Target, a YdeI/OmpD-associated family protein from a bacterium (possibly one domain of it): MQAAKRLSKVPRYIQDALKKRPAARRQFESLAPSHRRRYVMWIDSTKRQETKVPRLEQALRLLTAGKQLGLK

Starting binder, a nanobody (VHH) numbered sequentially along the chain shown: QVQLVESGGGLVQAGGSLRLSCGASGTDLSKYINGWYRQASGKQRELVASIISEENTIYADSVKGRFTISRDNAKNTVYLQMNSLKPEDTAVYYCKAIDLSPVSPKSYWGQGTQVTVSS

Co-folded model of the target and the binder:
């Protein structure tokens, strides 16, 4: 199955934050691969480390609220 | 009711060290994402350091190698050890705890502690 691969490619600090919130983790795991990559890249691709935590917080709030990037 | 109280700020000469403490009541900090933020006069509040988990920390580039965030679970306290301080580190420092477990995610802030670094 591909569930373990989906999480293993996610940076560890994002994985650990998802573990703290099972509802957000389930929503994240239900996303299509491209949408999961967009969330991860938006959080992790910034050059400034100090931006990653606010982006992680916002991503988790959106996932919990059902306002995923893939909502059409 | 969750309360966060910072202490350990003060006036220090450039090159000096301070250790900030953030004590919590009403909750167990180990279940949160913990962090230190700072706000210099006239600027936006910015992240300084964060503990995502016991094995994952993030530092702002400007403080990496000089500051260390840590947590003592027995004392329910998060620390920021600040070494090699520079005048540009002058700011009000805030601790933050992010609770992602409830249906409505909550963030808690302390009231802040002033750090002033003189040249």

The structures, contacts and effects below were all computed with a structure prediction model, not measured, and may not reflect real binding.

### Mutant 1: Ile52Met/Pro102Lys

Swapping in Ile52Met/Pro102Lys was predicted to leave the nanobody a weaker binder of the target than the baseline, here the starting design. Ile52 lay in the second binding loop (CDR2) and Pro102 in the third (CDR3). The model settled on no clear placement for either version, so no contact could explain the drop. One possibility was charge: the target is rich in lysine and arginine, and Lys102 added another positive group. The starting design stayed the baseline.

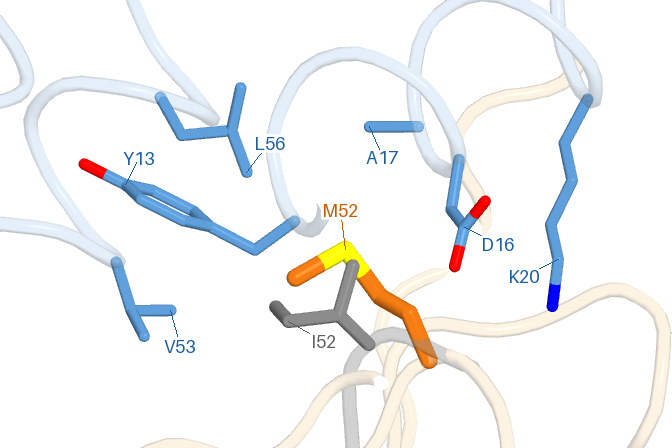
Close-up of Ile52Met near the target's Tyr13, Asp16, Ala17, Lys20, Val53 and Leu56, with the old side chain in gray, the new one in orange and the target's residues in blue. These views use one predicted model apiece and draw its polar contacts as dashes; the text follows the consensus of the predictions, so the two can differ.

### Mutant 2: Glu55Asp/Ile58Thr

Glu55Asp/Ile58Thr was predicted to leave the binder's hold on the target looser than the baseline's. Both positions were in CDR2. Glu55Asp kept the negative charge on a shorter side chain, while Ile58Thr exchanged a greasy side chain for a smaller, more polar one. That loss of greasy surface may have mattered, but again neither version had a trustworthy placement on the target, so the contacts could not confirm it. The baseline was unchanged.

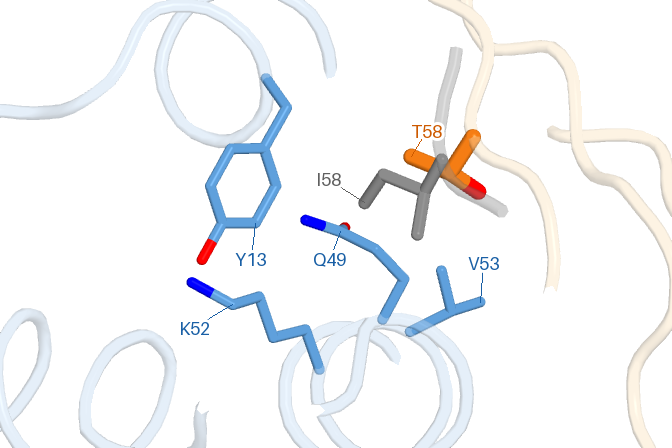
Close-up of Ile58Thr near the target's Tyr13, Gln49, Lys52 and Val53.

### Mutant 3: Ser101Glu/Pro105Met

The binder with Ser101Glu/Pro105Met was expected to bind the target more avidly than the baseline. Both mutations were in CDR3, and with them the model placed the binder with confidence for the first time. Met105 packed against the target's Arg21, Leu60 and Arg61, and its backbone hydrogen-bonded to Arg61. Glu101 made only slight contact with the target's Arg21. Methionine's long, greasy side chain probably suited the surface around Leu60, though the pair was tested together and neither mutation could be credited alone. Both were carried into the new baseline.

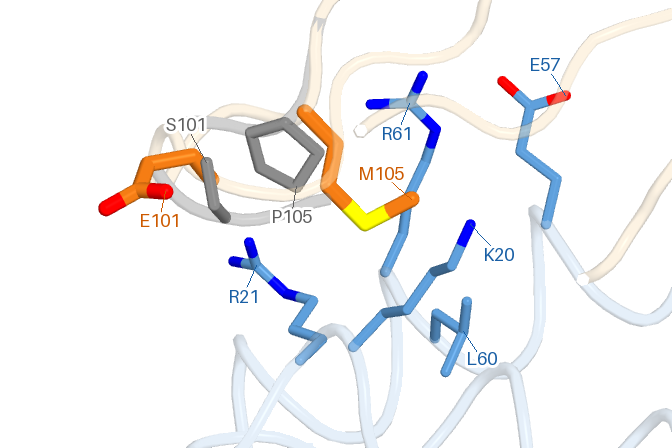
Close-up of Ser101Glu and Pro105Met near the target's Lys20, Arg21, Glu57, Leu60 and Arg61.

### Mutant 4: Ser50Ala/Ile52Leu/Ile98Thr

Swapping in Ser50Ala/Ile52Leu/Ile98Thr was predicted to leave the nanobody a weaker binder of the target. In the baseline, Ser50 (CDR2) packed on the target's Val53; Ala50 only grazed it. Ile52 had packed on the target's Tyr13 and Leu56, with a backbone hydrogen bond to Lys20; Leu52 packed on Tyr13 and Val53 instead. At position 98 (CDR3), packing on the target's Glu57 gave way to a hydrogen bond with it. Elsewhere, Met105 gained packing on Glu57, but backbone hydrogen bonds were lost from Tyr32 to Lys20 and from Ser104 and Met105 to Arg61. Losing several hydrogen bonds at once may have contributed. None of the three mutations was kept.

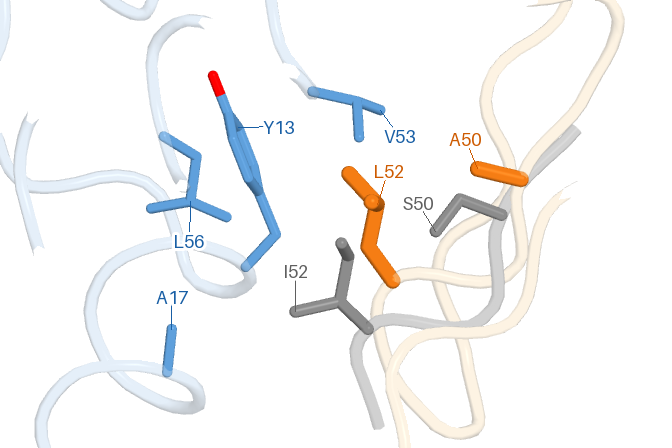
Close-up of Ser50Ala and Ile52Leu near the target's Tyr13, Ala17, Val53 and Leu56.

### Mutant 5: Tyr32Leu/Ser50Arg

Tyr32Leu/Ser50Arg was predicted to leave the binder's hold on the target far looser than the baseline's. Tyr32, in the first binding loop (CDR1), had offered the target's Lys20 a backbone hydrogen bond, and Ser50 had packed on Val53. With both replaced, the model lost its confident placement, so the new contacts were unknown. A large, charged arginine was probably a poor substitute for a small serine beside Val53. The baseline stood.

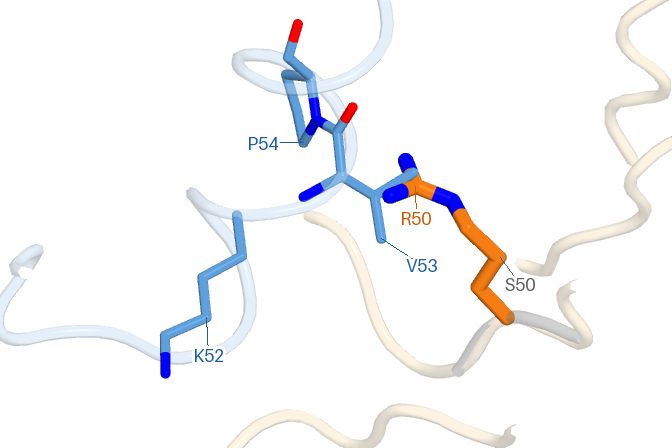
Close-up of Ser50Arg, laid onto the earlier design's pose, near the target's Lys52, Val53 and Pro54.

### Mutant 6: Lys96Tyr/Met105Phe

The binder with Lys96Tyr/Met105Phe was expected to bind the target far less avidly than the baseline. Both residues were in CDR3. Lys96 had formed a salt bridge with the target's Glu57, and Met105 had packed on Arg21, Leu60 and Arg61 while its backbone bonded to Arg61. The mutant had no dependable predicted placement. Tyrosine carries no positive charge to pair with Glu57, which may explain part of the loss; the share due to Phe105 could not be separated. The baseline kept Lys96 and Met105.

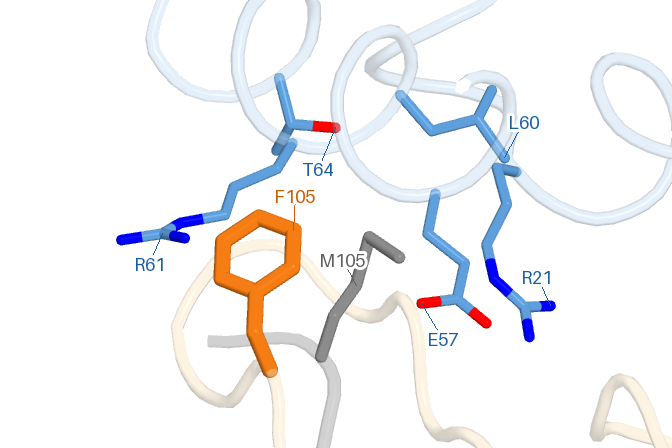
Close-up of Met105Phe near the target's Arg21, Glu57, Leu60, Arg61 and Thr64.

### Mutant 7: Ile58Tyr/Leu100Asn

Swapping in Ile58Tyr/Leu100Asn was predicted to leave the nanobody a far weaker binder of the target. Ile58 (CDR2) had packed on the target's Tyr13, Gln49 and Val53. Leu100 (CDR3) had packed on Lys20 and Arg21, with a backbone hydrogen bond to Arg21. Neither set of contacts could be confirmed in the mutant, whose placement was uncertain. Asparagine is polar where leucine is greasy, so it probably packed less well, but tyrosine at 58 may have been equally to blame. Neither mutation was carried forward.

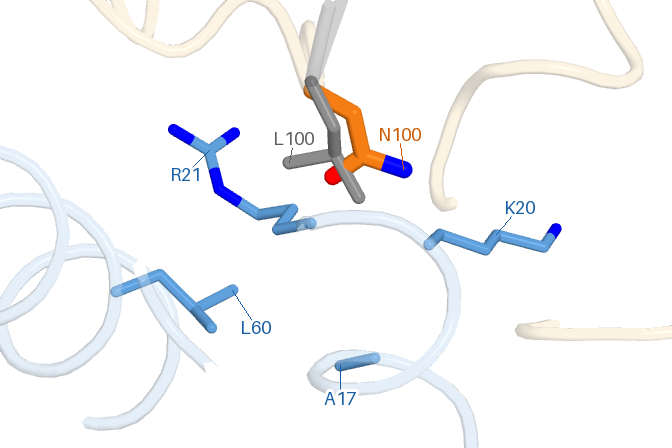
Close-up of Leu100Asn near the target's Ala17, Lys20, Arg21 and Leu60.

### Mutant 8: Ile33Pro/Ser104Thr

Ile33Pro/Ser104Thr was predicted to leave the binder's hold on the target looser than the baseline's. Ile33 (CDR1) had made only light contact with the target's Ala17, and Ser104 (CDR3) had contributed a backbone hydrogen bond to Arg61. The model could not place the mutant reliably. Such modest starting contacts did not explain the result well, and the pair left open which mutation did the harm. The baseline was unchanged.

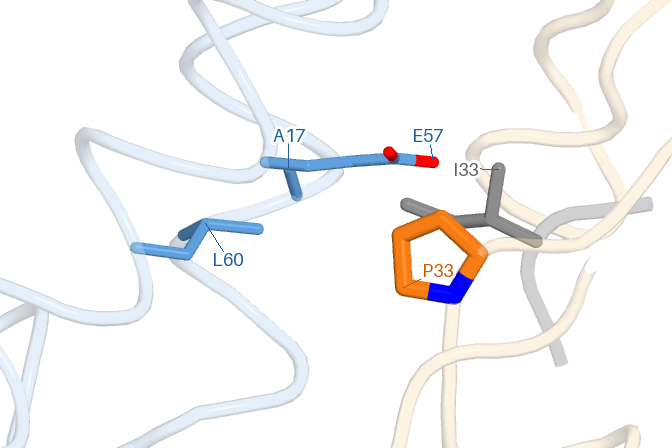
Close-up of Ile33Pro near the target's Ala17, Glu57 and Leu60.

### Mutant 9: Asn56His/Leu100Phe

The binder with Asn56His/Leu100Phe was expected to bind the target less avidly than the baseline. Asn56 (CDR2) had packed on the target's Arg12 and Tyr13 and hydrogen-bonded to Asp16. Leu100 had rested on Lys20 and Arg21 and bonded to Arg21 through its backbone. After the change, no firm placement emerged. Phenylalanine stayed greasy but was bulkier and aromatic, so size may have been the difficulty at 100, if that was the mutation at fault. Asn56 and Leu100 remained in the baseline.

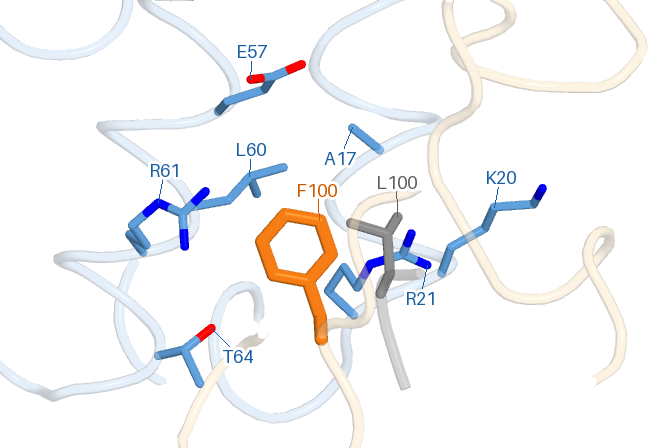
Close-up of Leu100Phe near the target's Ala17, Lys20, Arg21, Glu57, Leu60, Arg61 and Thr64.

### Mutant 10: Tyr32Ser/Ile33Ser

Swapping in Tyr32Ser/Ile33Ser was predicted to leave the nanobody a weaker binder of the target. Tyr32's backbone hydrogen bond to the target's Lys20 dwindled to slight contact from Ser32, and position 33 shifted from grazing Ala17 to grazing Arg21. Asn56 stopped packing on Arg12, and the backbones of Pro102 and Val103 lost their hydrogen bonds to Arg21. Ser107 gained one to Arg61. Two small, polar serines probably filled the space less well than tyrosine and isoleucine. The baseline kept its original CDR1.

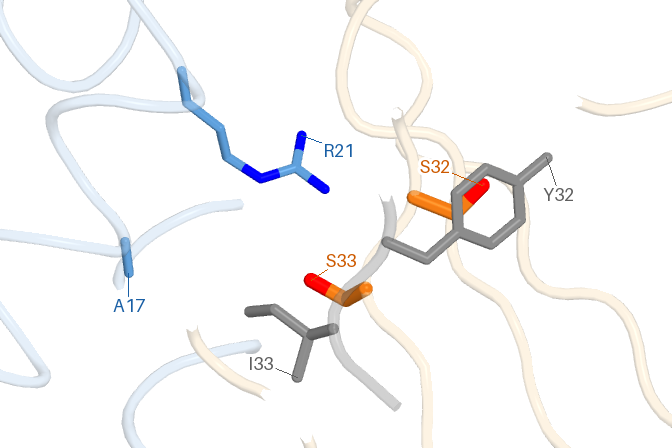
Close-up of Tyr32Ser and Ile33Ser near the target's Ala17 and Arg21.

### Mutant 11: Lys31Asn/Ser104Glu

Lys31Asn/Ser104Glu was predicted to leave the binder's hold on the target tighter than the baseline's. In CDR1, both Lys31 and Asn31 only brushed the target's Lys20. In CDR3, Ser104 gave up its backbone hydrogen bond to Arg61, and Glu104 made no lasting contact with the target. Ser107 gained a hydrogen bond to Arg61. Removing a positive charge beside Lys20 may have eased repulsion, although the two mutations were not tested apart. Both joined the new baseline.

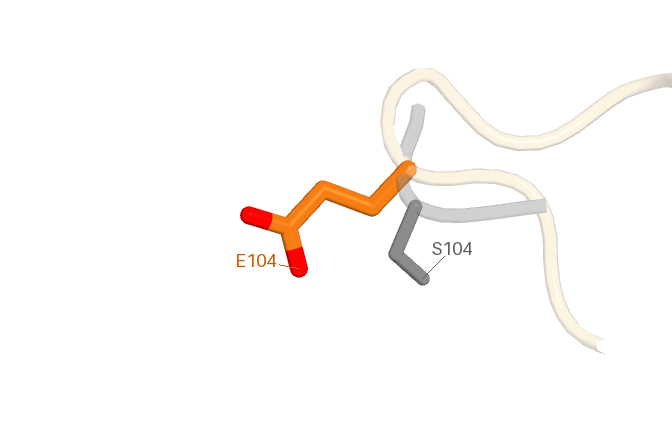
Close-up of Ser104Glu, with no target residue close enough to be drawn.

### Mutant 12: Ile33Leu/Ile98Val

The binder with Ile33Leu/Ile98Val was expected to bind the target about as avidly as the baseline. Ile33 had lightly touched the target's Ala17, Leu56 and Leu60; Leu33 lightly touched Glu57 and Leu60. At 98, isoleucine's packing on Glu57 became a lighter contact with Glu57 and Arg61, and Ser107 lost a hydrogen bond to Glu57. All the side chains exchanged were greasy and similar in size, which may be why little changed. The baseline stayed as it was.

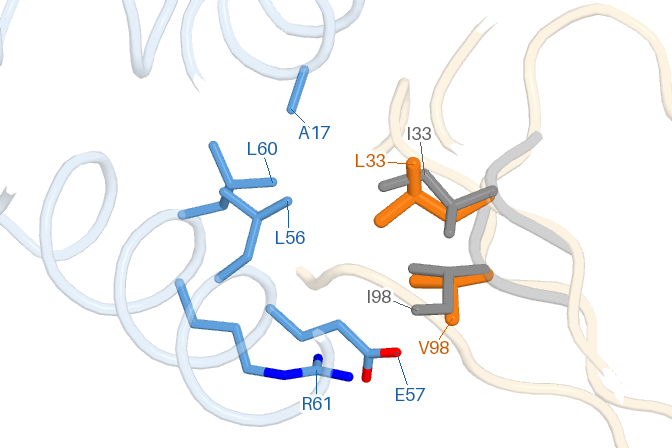
Close-up of Ile33Leu and Ile98Val near the target's Ala17, Leu56, Glu57, Leu60 and Arg61.

### Mutant 13: Ser50Val/Ile52Glu

Swapping in Ser50Val/Ile52Glu was predicted to leave the nanobody a far weaker binder of the target. Ser50 had packed on the target's Val53, and Ile52 on Tyr13, Ala17, Val53 and Leu56. The mutant had no credible placement. A charged glutamate was probably ill-suited to the largely greasy surroundings of Ile52, though Val50 could not be cleared. The baseline retained both original residues.

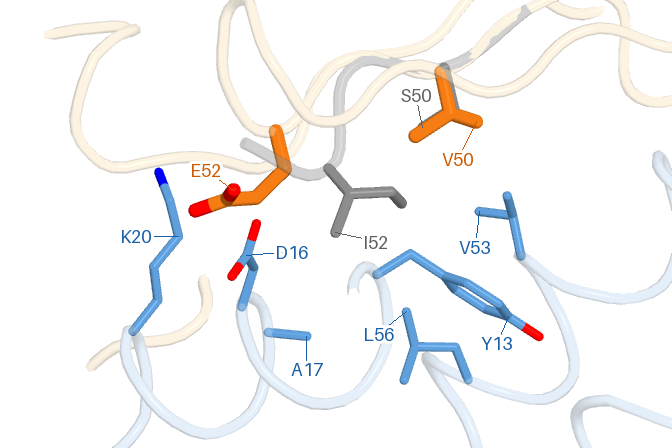
Close-up of Ser50Val and Ile52Glu, laid onto the earlier design's pose, near the target's Tyr13, Asp16, Ala17, Lys20, Val53 and Leu56.

### Mutant 14: Ser50Asn/Leu100Lys

Ser50Asn/Leu100Lys was predicted to leave the binder's hold on the target far looser than the baseline's. Ser50 had packed on Val53; Leu100 had packed on Lys20 and bonded to Arg21 through its backbone. Those contacts could not be traced in the mutant, which the model failed to place firmly. Lys100 brought a positive charge toward two positive target residues, so repulsion was a likely contributor. Neither mutation was kept.

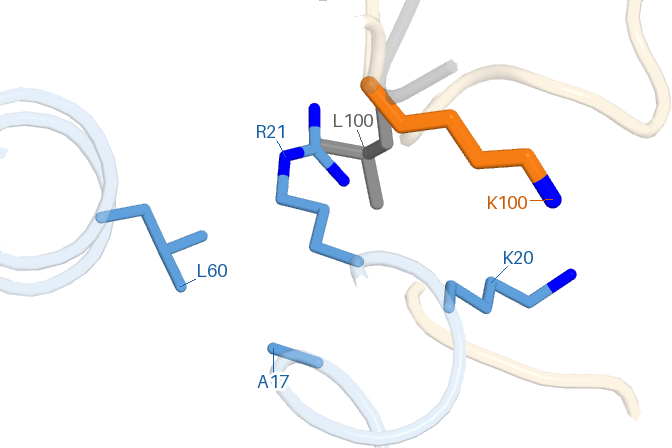
Close-up of Leu100Lys near the target's Ala17, Lys20, Arg21 and Leu60.

### Mutant 15: Ile98Val/Glu101Ser/Pro102Gly

The binder with Ile98Val/Glu101Ser/Pro102Gly was expected to bind the target more avidly than the baseline. All three mutations were in CDR3, and Glu101Ser restored the starting residue. Val98 touched the target's Glu57 and Arg61 lightly where Ile98 had packed on Glu57. Ser101 still grazed Arg21, and Gly102 kept the backbone hydrogen bond to Arg21. Ser107 lost its hydrogen bond to Glu57. The gains were in CDR1: Ser30's backbone bonded to Lys20, while Asn31 packed on Lys20 and its side chain bonded to that residue's backbone. These new polar contacts may have helped, but no single mutation could be credited. All three entered the new baseline.

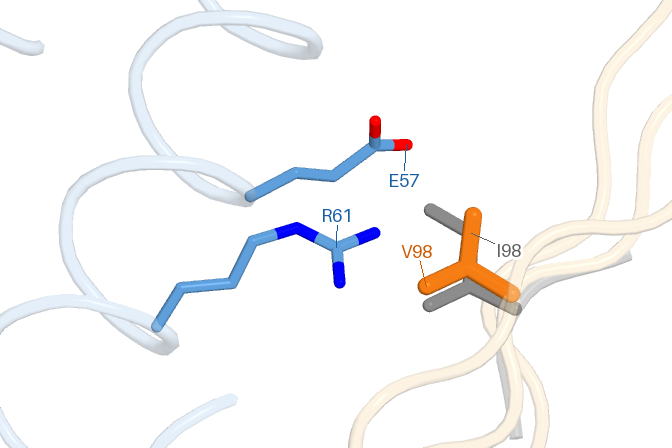
Close-up of Ile98Val near the target's Glu57 and Arg61.

### Mutant 16: Ser30Asp/Ile33Leu

Swapping in Ser30Asp/Ile33Leu was predicted to leave the nanobody about as good a binder of the target as the baseline. The backbone at position 30 kept its hydrogen bond to the target's Lys20. Leu33 still touched Glu57 and Leu60 lightly, without Ile33's slight contacts to Val53 and Leu56. Leu100 gained packing on Arg21, while Met105 lost packing on Glu57. Leucine's similarity to isoleucine in size and greasiness may have limited the effect. The baseline was unchanged.

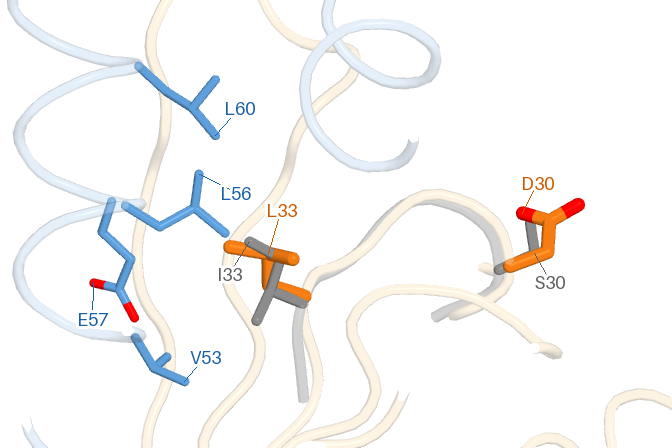
Close-up of Ser30Asp and Ile33Leu near the target's Val53, Leu56, Glu57 and Leu60.

### Mutant 17: Val98Glu/Ser107Arg

Val98Glu/Ser107Arg was predicted to leave the binder's hold on the target far looser than the baseline's. Glu98 formed a salt bridge with the target's Arg61, but it also sat against Glu57, which has the same charge. Ser107's hydrogen bond to Arg61 was replaced by an arginine close to that arginine. Asn31 lost its packing and hydrogen bond at Lys20, and Leu100 its packing there. Repulsion between like charges probably outweighed the new salt bridge. The baseline kept Val98 and Ser107.

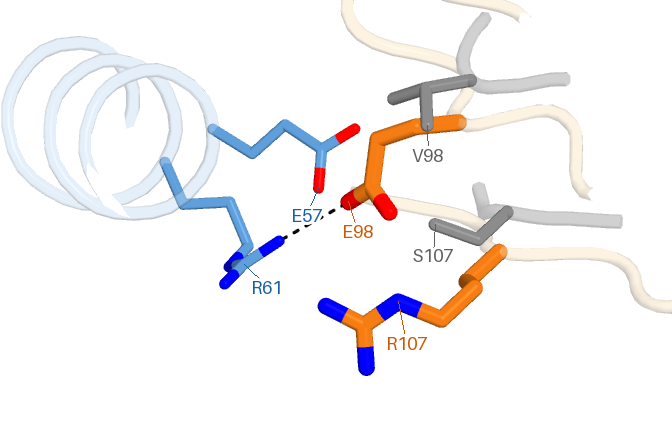
Close-up of Val98Glu and Ser107Arg near the target's Glu57 and Arg61.

### Mutant 18: Ile33Leu/Asn56Gly

The binder with Ile33Leu/Asn56Gly was expected to bind the target about as avidly as the baseline. Leu33 packed on the target's Glu57. Gly56, with no side chain to speak of, only grazed Tyr13 and Asp16, where Asn56 had packed on Arg12 and Tyr13 and hydrogen-bonded to Asp16. Ile52 gained packing on Asp16 and Lys20 but lost it on Leu56; Glu55 packed on Arg12; Ser107 lost its hydrogen bond to Arg61. The new contacts may have offset the losses. The baseline was not replaced.

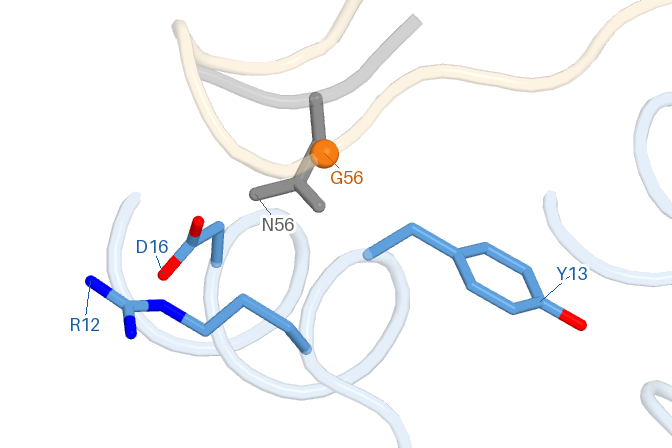
Close-up of Asn56Gly near the target's Arg12, Tyr13 and Asp16.

### Mutant 19: Asn31Val/Ser53Arg/Leu100Phe

Swapping in Asn31Val/Ser53Arg/Leu100Phe was predicted to leave the nanobody a far weaker binder of the target. Asn31 had packed on the target's Lys20 and hydrogen-bonded to its backbone. Ser53 (CDR2) had packed on and hydrogen-bonded to Asp16, and Leu100 had packed on Lys20 with a backbone bond to Arg21. The mutant's placement was too uncertain to show what replaced them. Valine's side chain cannot form hydrogen bonds, a plausible part of the loss, but three mutations came together. The baseline stood.

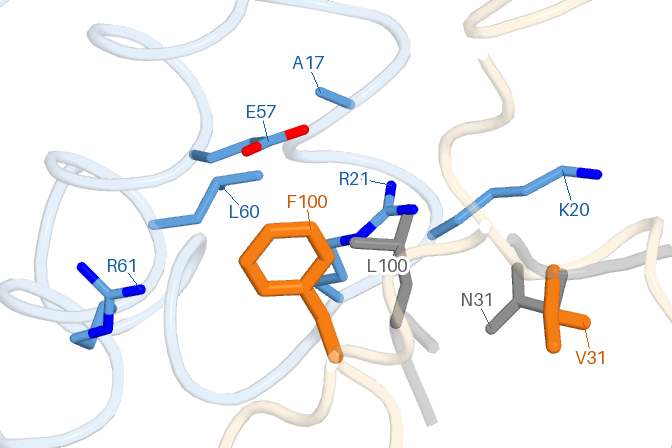
Close-up of Asn31Val and Leu100Phe near the target's Ala17, Lys20, Arg21, Glu57, Leu60 and Arg61.

### Best design and what the target favored

The best design overall was the baseline set by Mutant 15, predicted to bind far more strongly than the start. It differed from the start by Lys31Asn, Ile98Val, Pro102Gly, Ser104Glu and Pro105Met.

Final binder: QVQLVESGGGLVQAGGSLRLSCGASGTDLSNYINGWYRQASGKQRELVASIISEENTIYADSVKGRFTISRDNAKNTVYLQMNSLKPEDTAVYYCKAVDLSGVEMKSYWGQGTQVTVSS

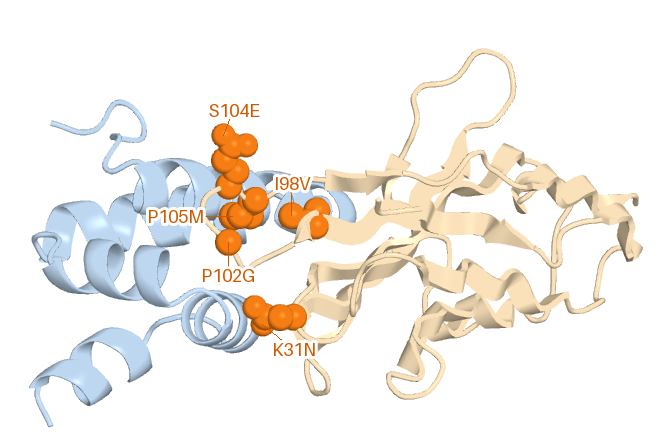
The whole final complex, with the target in pale blue, the binder in pale orange and the side chains that differ from the start as orange spheres.

Every mutant combined at least two mutations, so these lessons describe what the predictions favored, not proven single effects.

In CDR2, they favored greasy Ile52 and Ile58 against the target's Tyr13 and Val53, with Ile52 also reaching Ala17 and Leu56. Every replacement tried at either position came with a loss. Small Ser50 suited Val53: alanine, valine, asparagine and arginine all appeared in weaker mutants. Ser53 met Asp16, and its one replacement, arginine, came in a far weaker mutant. Asn56 made several contacts yet seemed replaceable, since glycine appeared in a mutant that held its ground.

In CDR3, they favored Leu100 beside Lys20 and Arg21; asparagine, lysine and phenylalanine all accompanied losses. Met105 suited the patch formed by Arg21, Glu57, Leu60 and Arg61, and Lys96 paired with Glu57. Position 98 appeared to accept isoleucine or valine, but not glutamate in the pair tested. Gly102 came in with a gain, and its backbone still bonded to Arg21.

In CDR1, Asn31 was favored over lysine beside Lys20, and position 33 tolerated isoleucine or leucine, while proline and serine came with losses.

The clearest caution concerned charge. Added lysine or arginine at positions 50, 53, 100, 102 and 107 always accompanied a weaker prediction, as did glutamate at 52 among greasy residues and at 98 beside Glu57. The predictions therefore favored a binder with greasy side chains over the target's greasy patch, a positive partner for Glu57, and small or neutral polar groups near Lys20 and Arg61.